Client: The target is the leucine-responsive regulatory protein of Gammaproteobacteria, possibly just one domain of it. What chemical problem does this site pose?

Consultant: Its helices and loops set leucines, an isoleucine and a tyrosine among charged side chains. A binder has to cover greasy surface without stranding those charges away from water.

Client: Here are the sequences.

Target: MYNIDDYDLKILTLLQANGRLTNQELSELIGLSASQCSRRRIALEQAQLILGYHARLARMPPGRRCLA

Starting minibinder: GPADQLYVEVEPGRDPNGRPARWAVAKLRSTGRPVALGPITKKQPKRLAELFIKTVVAYLEQLDLSEEDKAAIAARAKEQSEQAIADVLAQ

A model of the two together, with the target as the first chain:
């Protein structure tokens, strides 16, 4: 069983809301160094607590975006 | 109303060195589950508020809500986070 601490949980909460947060932005939001955030993020991915990152695409006709 | 689907409150906690700290936490009203968080510090409070709200907005984009409802929820959360930060830093 993989044990996570309160900071791992904060990282998971934030990434679930915004998977594009950088390690620097995570660092500012949780108070760890950017390198510490990087190591924890990788560990969470390797433990399969983060299963992946995906874009949500707008519904549109093939090959086109909605014109403003 | 739709603006009340999230609320922001201050939670006590600890910083990485184990010292007392306070955290702004945006939560779902329906469950109390946190969806965004950030520390309340005197260092760059505008920057931290911006990152906090950026996270709230990103969360809202995942929901099947109108753009009007998303904007109202984000504006309410922004007001609440700014008030919480000001209250904590004035102490």
């Amino acid at each position: 069983m993989y044990n996570i601490d309160d900071y791992d949980l904060k990282i998971l909460t934030l990434l679930q809301a915004n998977g594009r947060l950088t390690n620097q932005e995570l660092s500012e939001l949780i108070g760890l160094s950017a390198s510490q955030c990087s190591r924890r993020r990788i560990a969470l991915e390797q433990a399969q607590l983060i299963l992946g990152y995906h874009a949500r695409l707008a519904r549109m006709p093939p090959g086109r975006r909605c014109l403003a | 109303g739709p603006a009340d689907q999230l609320y922001v409150e201050v939670e006590p906690g600890r910083d990485p060195n184990g010292r007392p700290a306070r955290w702004a936490v945006a939560k779902l009203r329906s469950t109390g589950r946190p969806v965004a968080l950030g520390p309340i510090t005197k260092k760059q409070p505008k920057r931290l508020a911006e990152l906090f709200i950026k996270t709230v907005v990103a969360y809202l984009e995942q929901l099947d809500l109108s753009e009007e409802d998303k904007a109202a929820i984000a504006a309410r959360a922004k007001e609440q986070s700014e008030q919480a930060i000001a209250d904590v830093l004035a102490q």

Consultant: The binder meets the site with three strands, a loop and a helix. The structures are computed, and every effect on binding comes from a calculation rather than an experiment. Each variant is built on the running best and compared with it.

Client: What does Y59V do?

Consultant: It ranks far lower. In the binder's helix, Tyr59 rests against the target's Ala17, and valine keeps that contact. The contacts don't explain the drop, though a small β-branched residue may cover less surface and suit the helix less well.

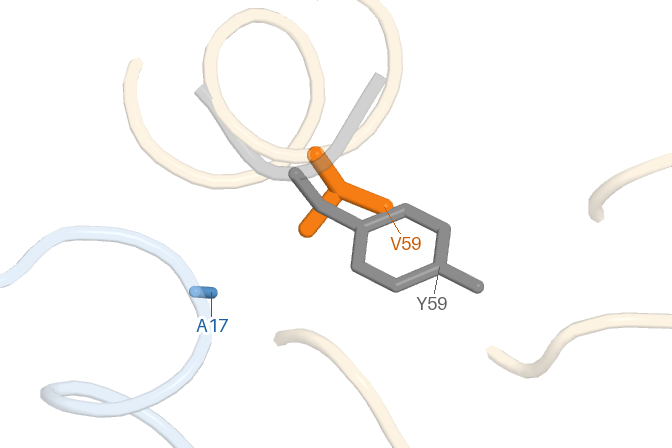
Y59V is shown beside target Ala17, with the old side chain gray, the new one orange and target residues blue. Throughout, dashed lines are the polar contacts of just the one model drawn; a bond that most other predictions lack is treated as absent in the text.

Client: How about G38F?

Consultant: The rank is about the same, so it is not kept. In the binder's third strand, glycine and phenylalanine alike only graze target Leu29. Contacts elsewhere come and go, but the ring seems to find nothing to fill.

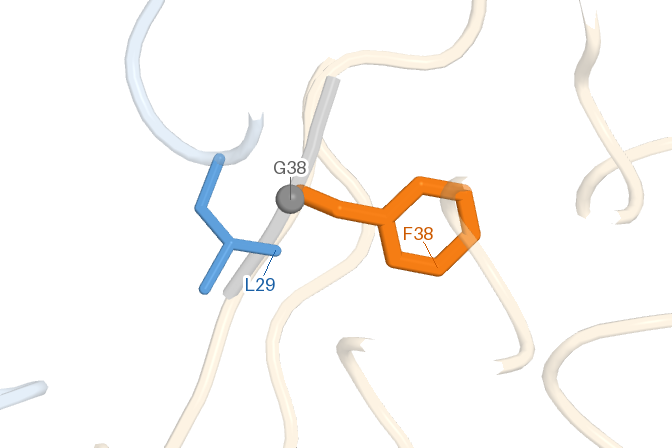
G38F is shown with target Leu29.

Client: And R14I/L37Y?

Consultant: That pair ranks far lower. Binder position 14, in the first strand, keeps its backbone hydrogen bond to target Tyr7. In the third strand, Leu37 lies against the target's Lys10, Thr13 and Leu14, whereas tyrosine loses Leu14. The ring may fit poorly, but the two mutations aren't separated.

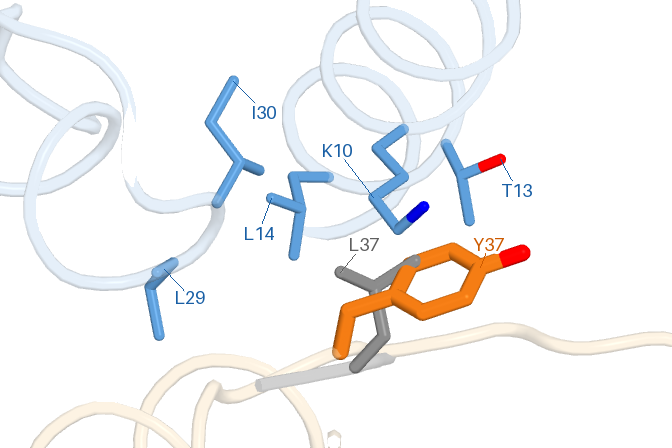
L37Y is shown with target Lys10, Thr13, Leu14, Leu29 and Ile30.

Client: What happens with D15F/V35N?

Consultant: It ranks far lower, and the complex can't be modelled reliably. Binder Asp15, in the first strand, has a backbone hydrogen bond to target Tyr7, while Val35, in the third, brushes target Thr13 and Ala17. Either mutation might unsettle the strands.

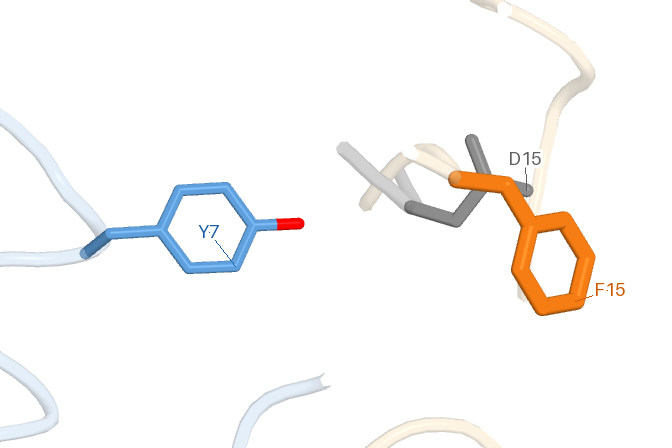
D15F, laid onto the earlier design's pose, is shown near target Tyr7.

Client: What about L48I/I53L?

Consultant: This ranks higher and becomes the running best. Both positions are in the binder's helix. Leu48 leans on target Glu28, while isoleucine only skims Glu28 and Leu29, and position 53 has no consistent target contact either way. Binder Pro34 gains target Thr13, but Pro16 loses target Gly31 and Trp23 loses target Ile30. No contact clearly explains the gain, and neither mutation can take the credit alone.

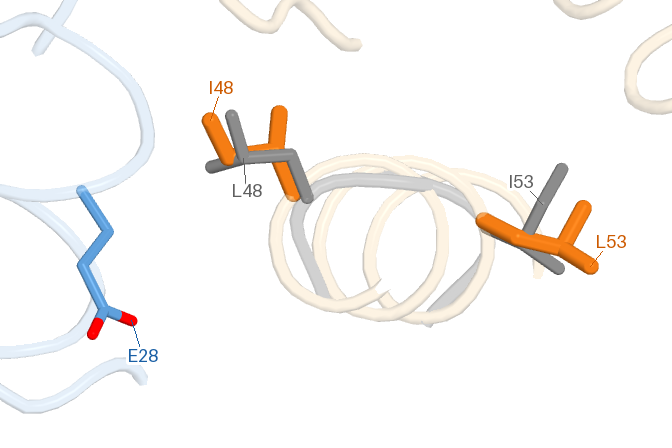
L48I and I53L are shown with target Glu28.

Client: How does L37F/Q62E fare?

Consultant: It ranks far lower. Phenylalanine keeps leucine's contacts with target Lys10, Thr13 and Leu14. In the binder's helix, Gln62 hydrogen-bonds to the backbone of target Gln16 and Ala17, and glutamate loses those bonds. Glutamate can't donate to a backbone carbonyl as an amide can, which may matter, though the ring could also contribute.

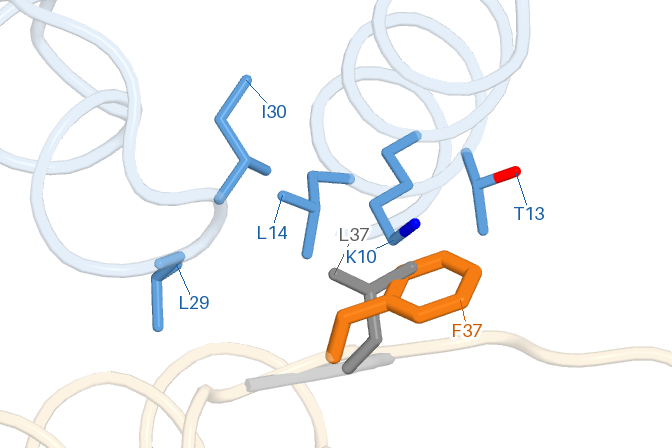
L37F is shown with target Lys10, Thr13, Leu14, Leu29 and Ile30.

Client: And V35I/A36P?

Consultant: The variant ranks far lower, with no dependable placement on the target. Binder Val35 and Ala36 lightly touch the target helix around Thr13. Proline lacks a backbone NH and may disrupt the third strand, but isoleucine's share is unknown.

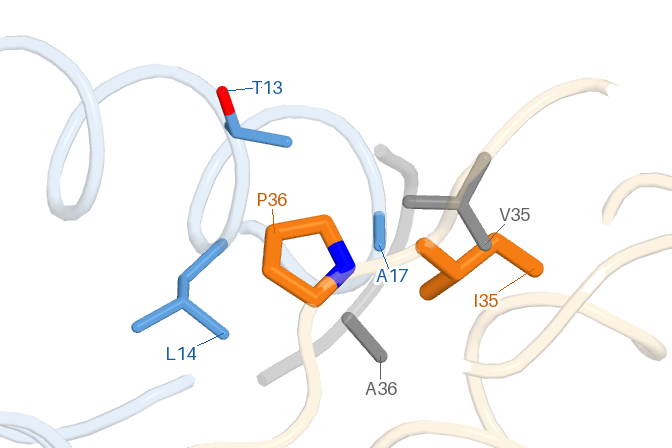
A36P and V35I are shown with target Thr13, Leu14 and Ala17.

Client: What does P16I do?

Consultant: The rank hardly moves. In this binder loop, isoleucine keeps proline's contacts with target Tyr7 and Leu32 and adds a backbone hydrogen bond to Tyr7. That brings no net benefit, so proline stays.

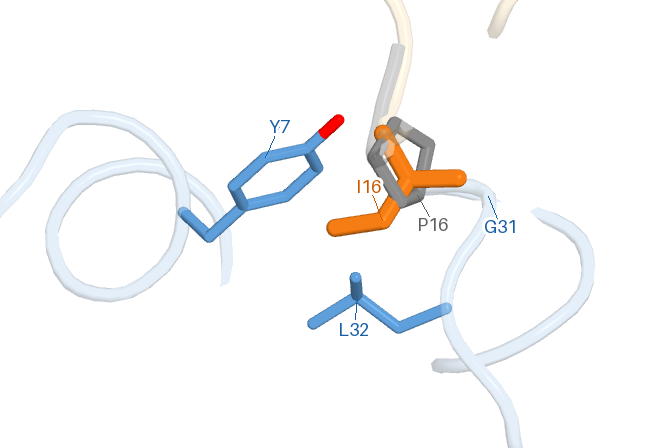
P16I is shown with target Tyr7, Gly31 and Leu32.

Client: How about T55Y?

Consultant: It ranks far lower, and its binding mode is uncertain. Thr55, in the binder's helix, sits just within reach of target Leu14, Ala17, Leu21 and Leu29. Such enclosed surroundings probably leave too little room for tyrosine.

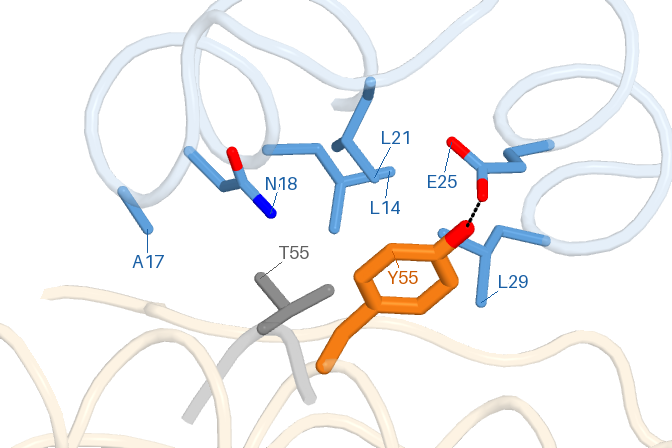
T55Y is shown among target Leu14, Ala17, Asn18, Leu21, Glu25 and Leu29.

Client: What about P39L?

Consultant: This one ranks higher and is the new running best. Pro39, in the binder's third strand, rests on target Leu29. Leucine instead forms a backbone-to-backbone hydrogen bond with Leu29 and nestles against target Ile30. The backbone NH that proline lacks and the greasy side chain plausibly both help. Nearby, binder Asp15 and Trp23 gain contact with target Tyr7, and Pro16 regains target Gly31.

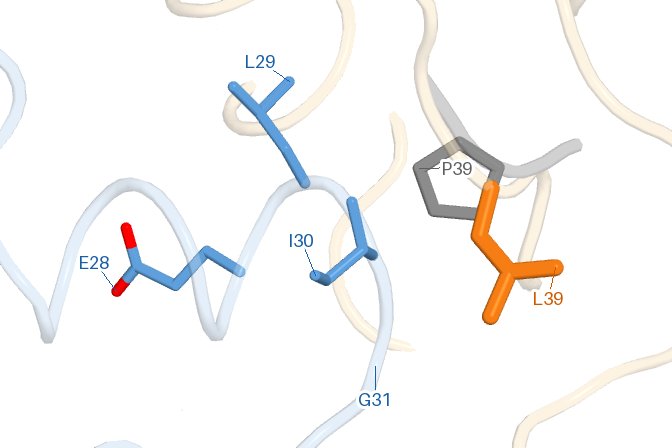
P39L is shown with target Glu28, Leu29, Ile30 and Gly31.

Client: And L51K?

Consultant: It ranks far lower. Leu51, in the binder's helix, covers target Glu25, Glu28 and Leu29. Lysine trades that packing for a salt bridge with Glu28. Along the helix, Lys54 loses its salt bridge to target Glu25, and Glu61 and Gln62 lose hydrogen bonds to target Arg56 and Gln16. Despite the acidic neighbours, this spot appears to need nonpolar cover.

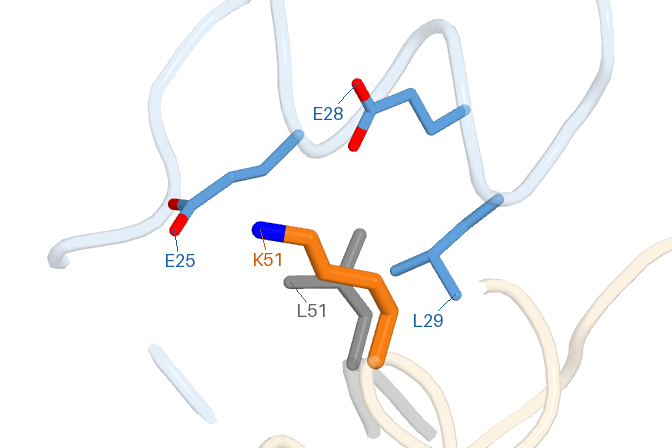
L51K is shown with target Glu25, Glu28 and Leu29.

Client: What comes of D15N/L37M?

Consultant: It ranks about level, and the running best stands. Asparagine at binder position 15 loses the backbone hydrogen bond to target Tyr7. Flexible methionine keeps leucine's contacts with target Lys10, Thr13 and Leu14. Both seem tolerated, unless their effects cancel.

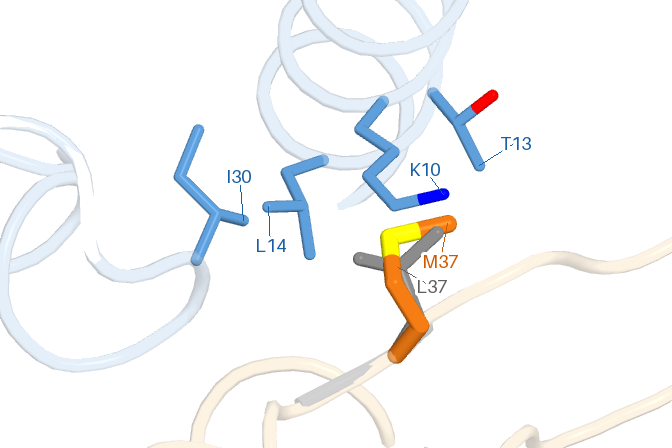
L37M is shown with target Lys10, Thr13, Leu14 and Ile30.

Client: And R14L?

Consultant: The rank is essentially unchanged, so arginine stays. Binder position 14 bonds to target Tyr7 through its backbone, which leucine does equally well. This hints that tyrosine was the trouble in R14I/L37Y, though leucine is not isoleucine.

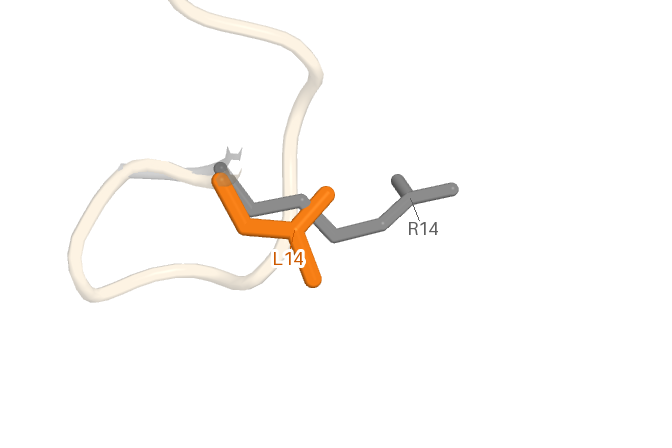
R14L is shown, with no target residue close enough to be drawn.

Client: How does L37W/Q62D do?

Consultant: That combination ranks far lower. Tryptophan keeps target Lys10 and Thr13 but loses Leu14. Aspartate gives up Gln62's bonds to the backbone of target Gln16 and Ala17 for a salt bridge with target Arg56. As in L37F/Q62E, a ring and an acid arrive together, so either could be responsible.

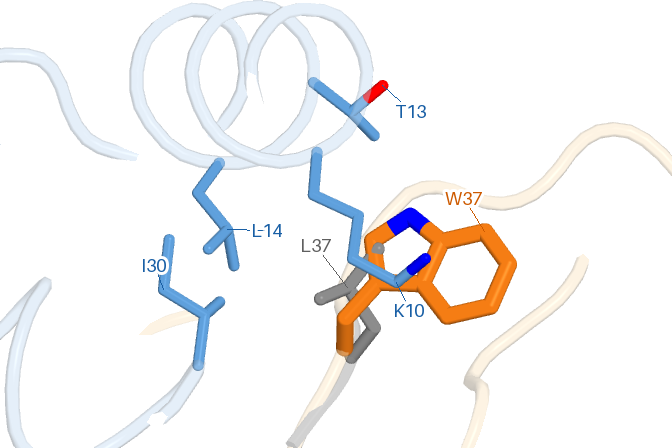
L37W is shown with target Lys10, Thr13, Leu14 and Ile30.

Client: What about P16E?

Consultant: It ranks much the same and is not carried forward. Glutamate keeps target Leu32 and makes a backbone hydrogen bond to Tyr7, but loses proline's packing against Tyr7 and Gly31. Binder Asp15 also loses its bond to Tyr7, so the changes may offset each other.

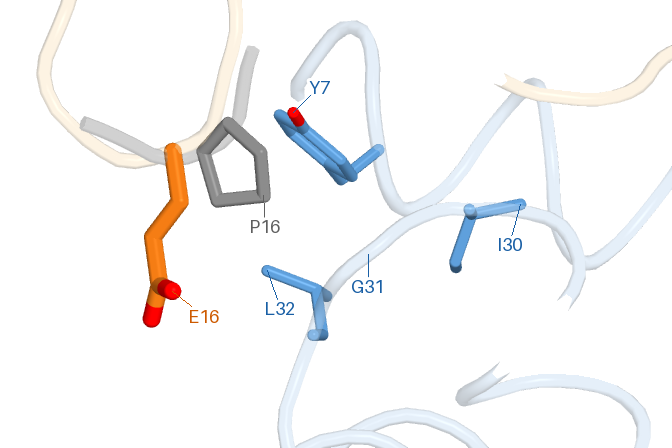
P16E is shown with target Tyr7, Ile30, Gly31 and Leu32.

Client: And L37A?

Consultant: There is no real change in rank, and leucine stays. Alanine retains target Lys10 while losing Thr13 and Leu14, so those contacts apparently add little. If the aromatic residues do harm at this position, excess bulk is a likelier reason than lost contact with Leu14.

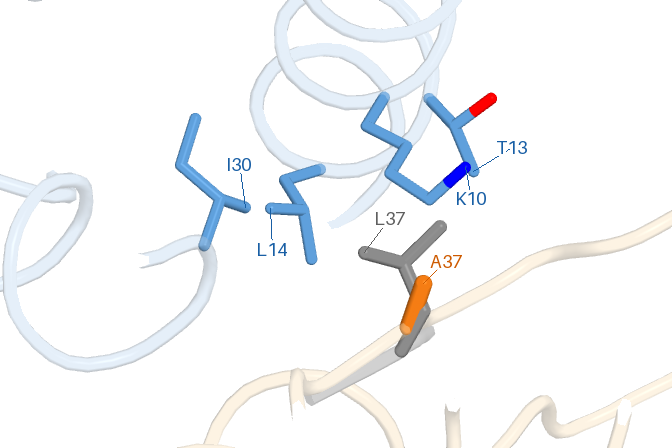
L37A is shown with target Lys10, Thr13, Leu14 and Ile30.

Client: What does F52R do?

Consultant: It ranks far lower, and no trustworthy complex emerges. Phe52, in the binder's helix, has only slight contact with target Leu29. It may support the binder's own core, where a charge would be costly, but the target contacts don't settle that.

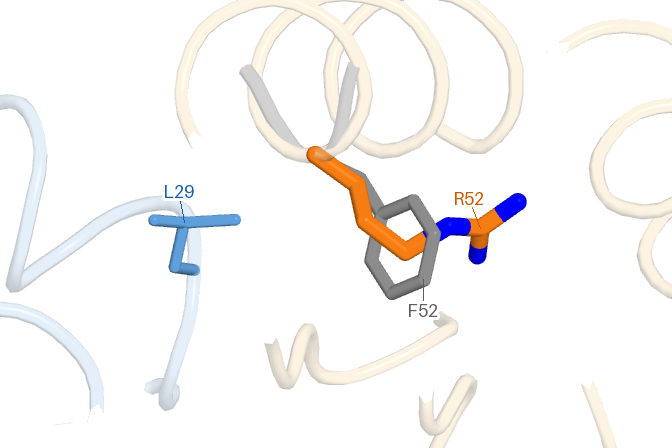
F52R, laid onto the earlier design's pose, is shown near target Leu29.

Client: How about P16H/L37V?

Consultant: The pair ranks about even and is not adopted. Histidine touches target Tyr7 and Leu32, bonds to Tyr7 through its own backbone, and hydrogen-bonds to the backbone of Gly31, while binder Asp15 loses its Tyr7 bond. Valine keeps target Lys10 and Leu14 but not Thr13. The result fits the tolerance already seen at both positions.

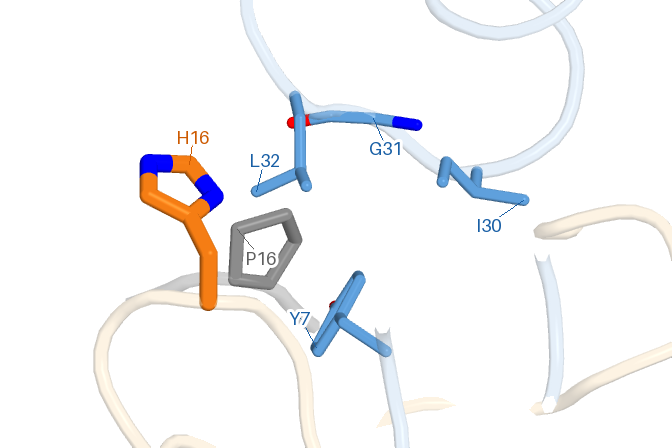
P16H is shown with target Tyr7, Ile30, Gly31 and Leu32.

Client: Which design is best overall?

Consultant: The one carrying P39L/L48I/I53L. It ranks far higher than the start, and its interface is predicted with confidence.

Its sequence is: GPADQLYVEVEPGRDPNGRPARWAVAKLRSTGRPVALGLITKKQPKRIAELFLKTVVAYLEQLDLSEEDKAAIAARAKEQSEQAIADVLAQ

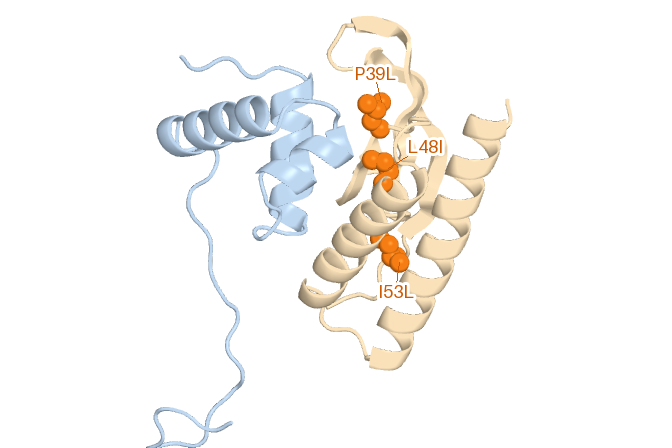
The final complex is shown with the target pale blue, the binder pale orange and the side chains that differ from the start as orange spheres.

Client: So what does this target want from a binder?

Consultant: The predictions favor nonpolar cover around target Leu29 and Ile30. That means leucine at binder position 39, with a backbone free to bond to Leu29, and leucine rather than lysine at 51. Binder Arg47 and Lys54 flank that patch with salt bridges to target Glu28 and Glu25. Ile48 and Leu53 are favored as a pair.

Further along the binder's helix, the predictions favor Tyr59 over valine against target Ala17, and probably the neutral amide of Gln62 against the target backbone. Around target Tyr7 and Lys10, binder Trp23 supplies packing, while positions 14 and 16 tolerate different side chains. Position 37 accepts small or aliphatic residues.

They disfavor tyrosine at binder position 55 and positive charge at 51 or 52. Rings at 37, acids at 62, and the pairs D15F/V35N and V35I/A36P also look best avoided, although those mutations only appear in combination.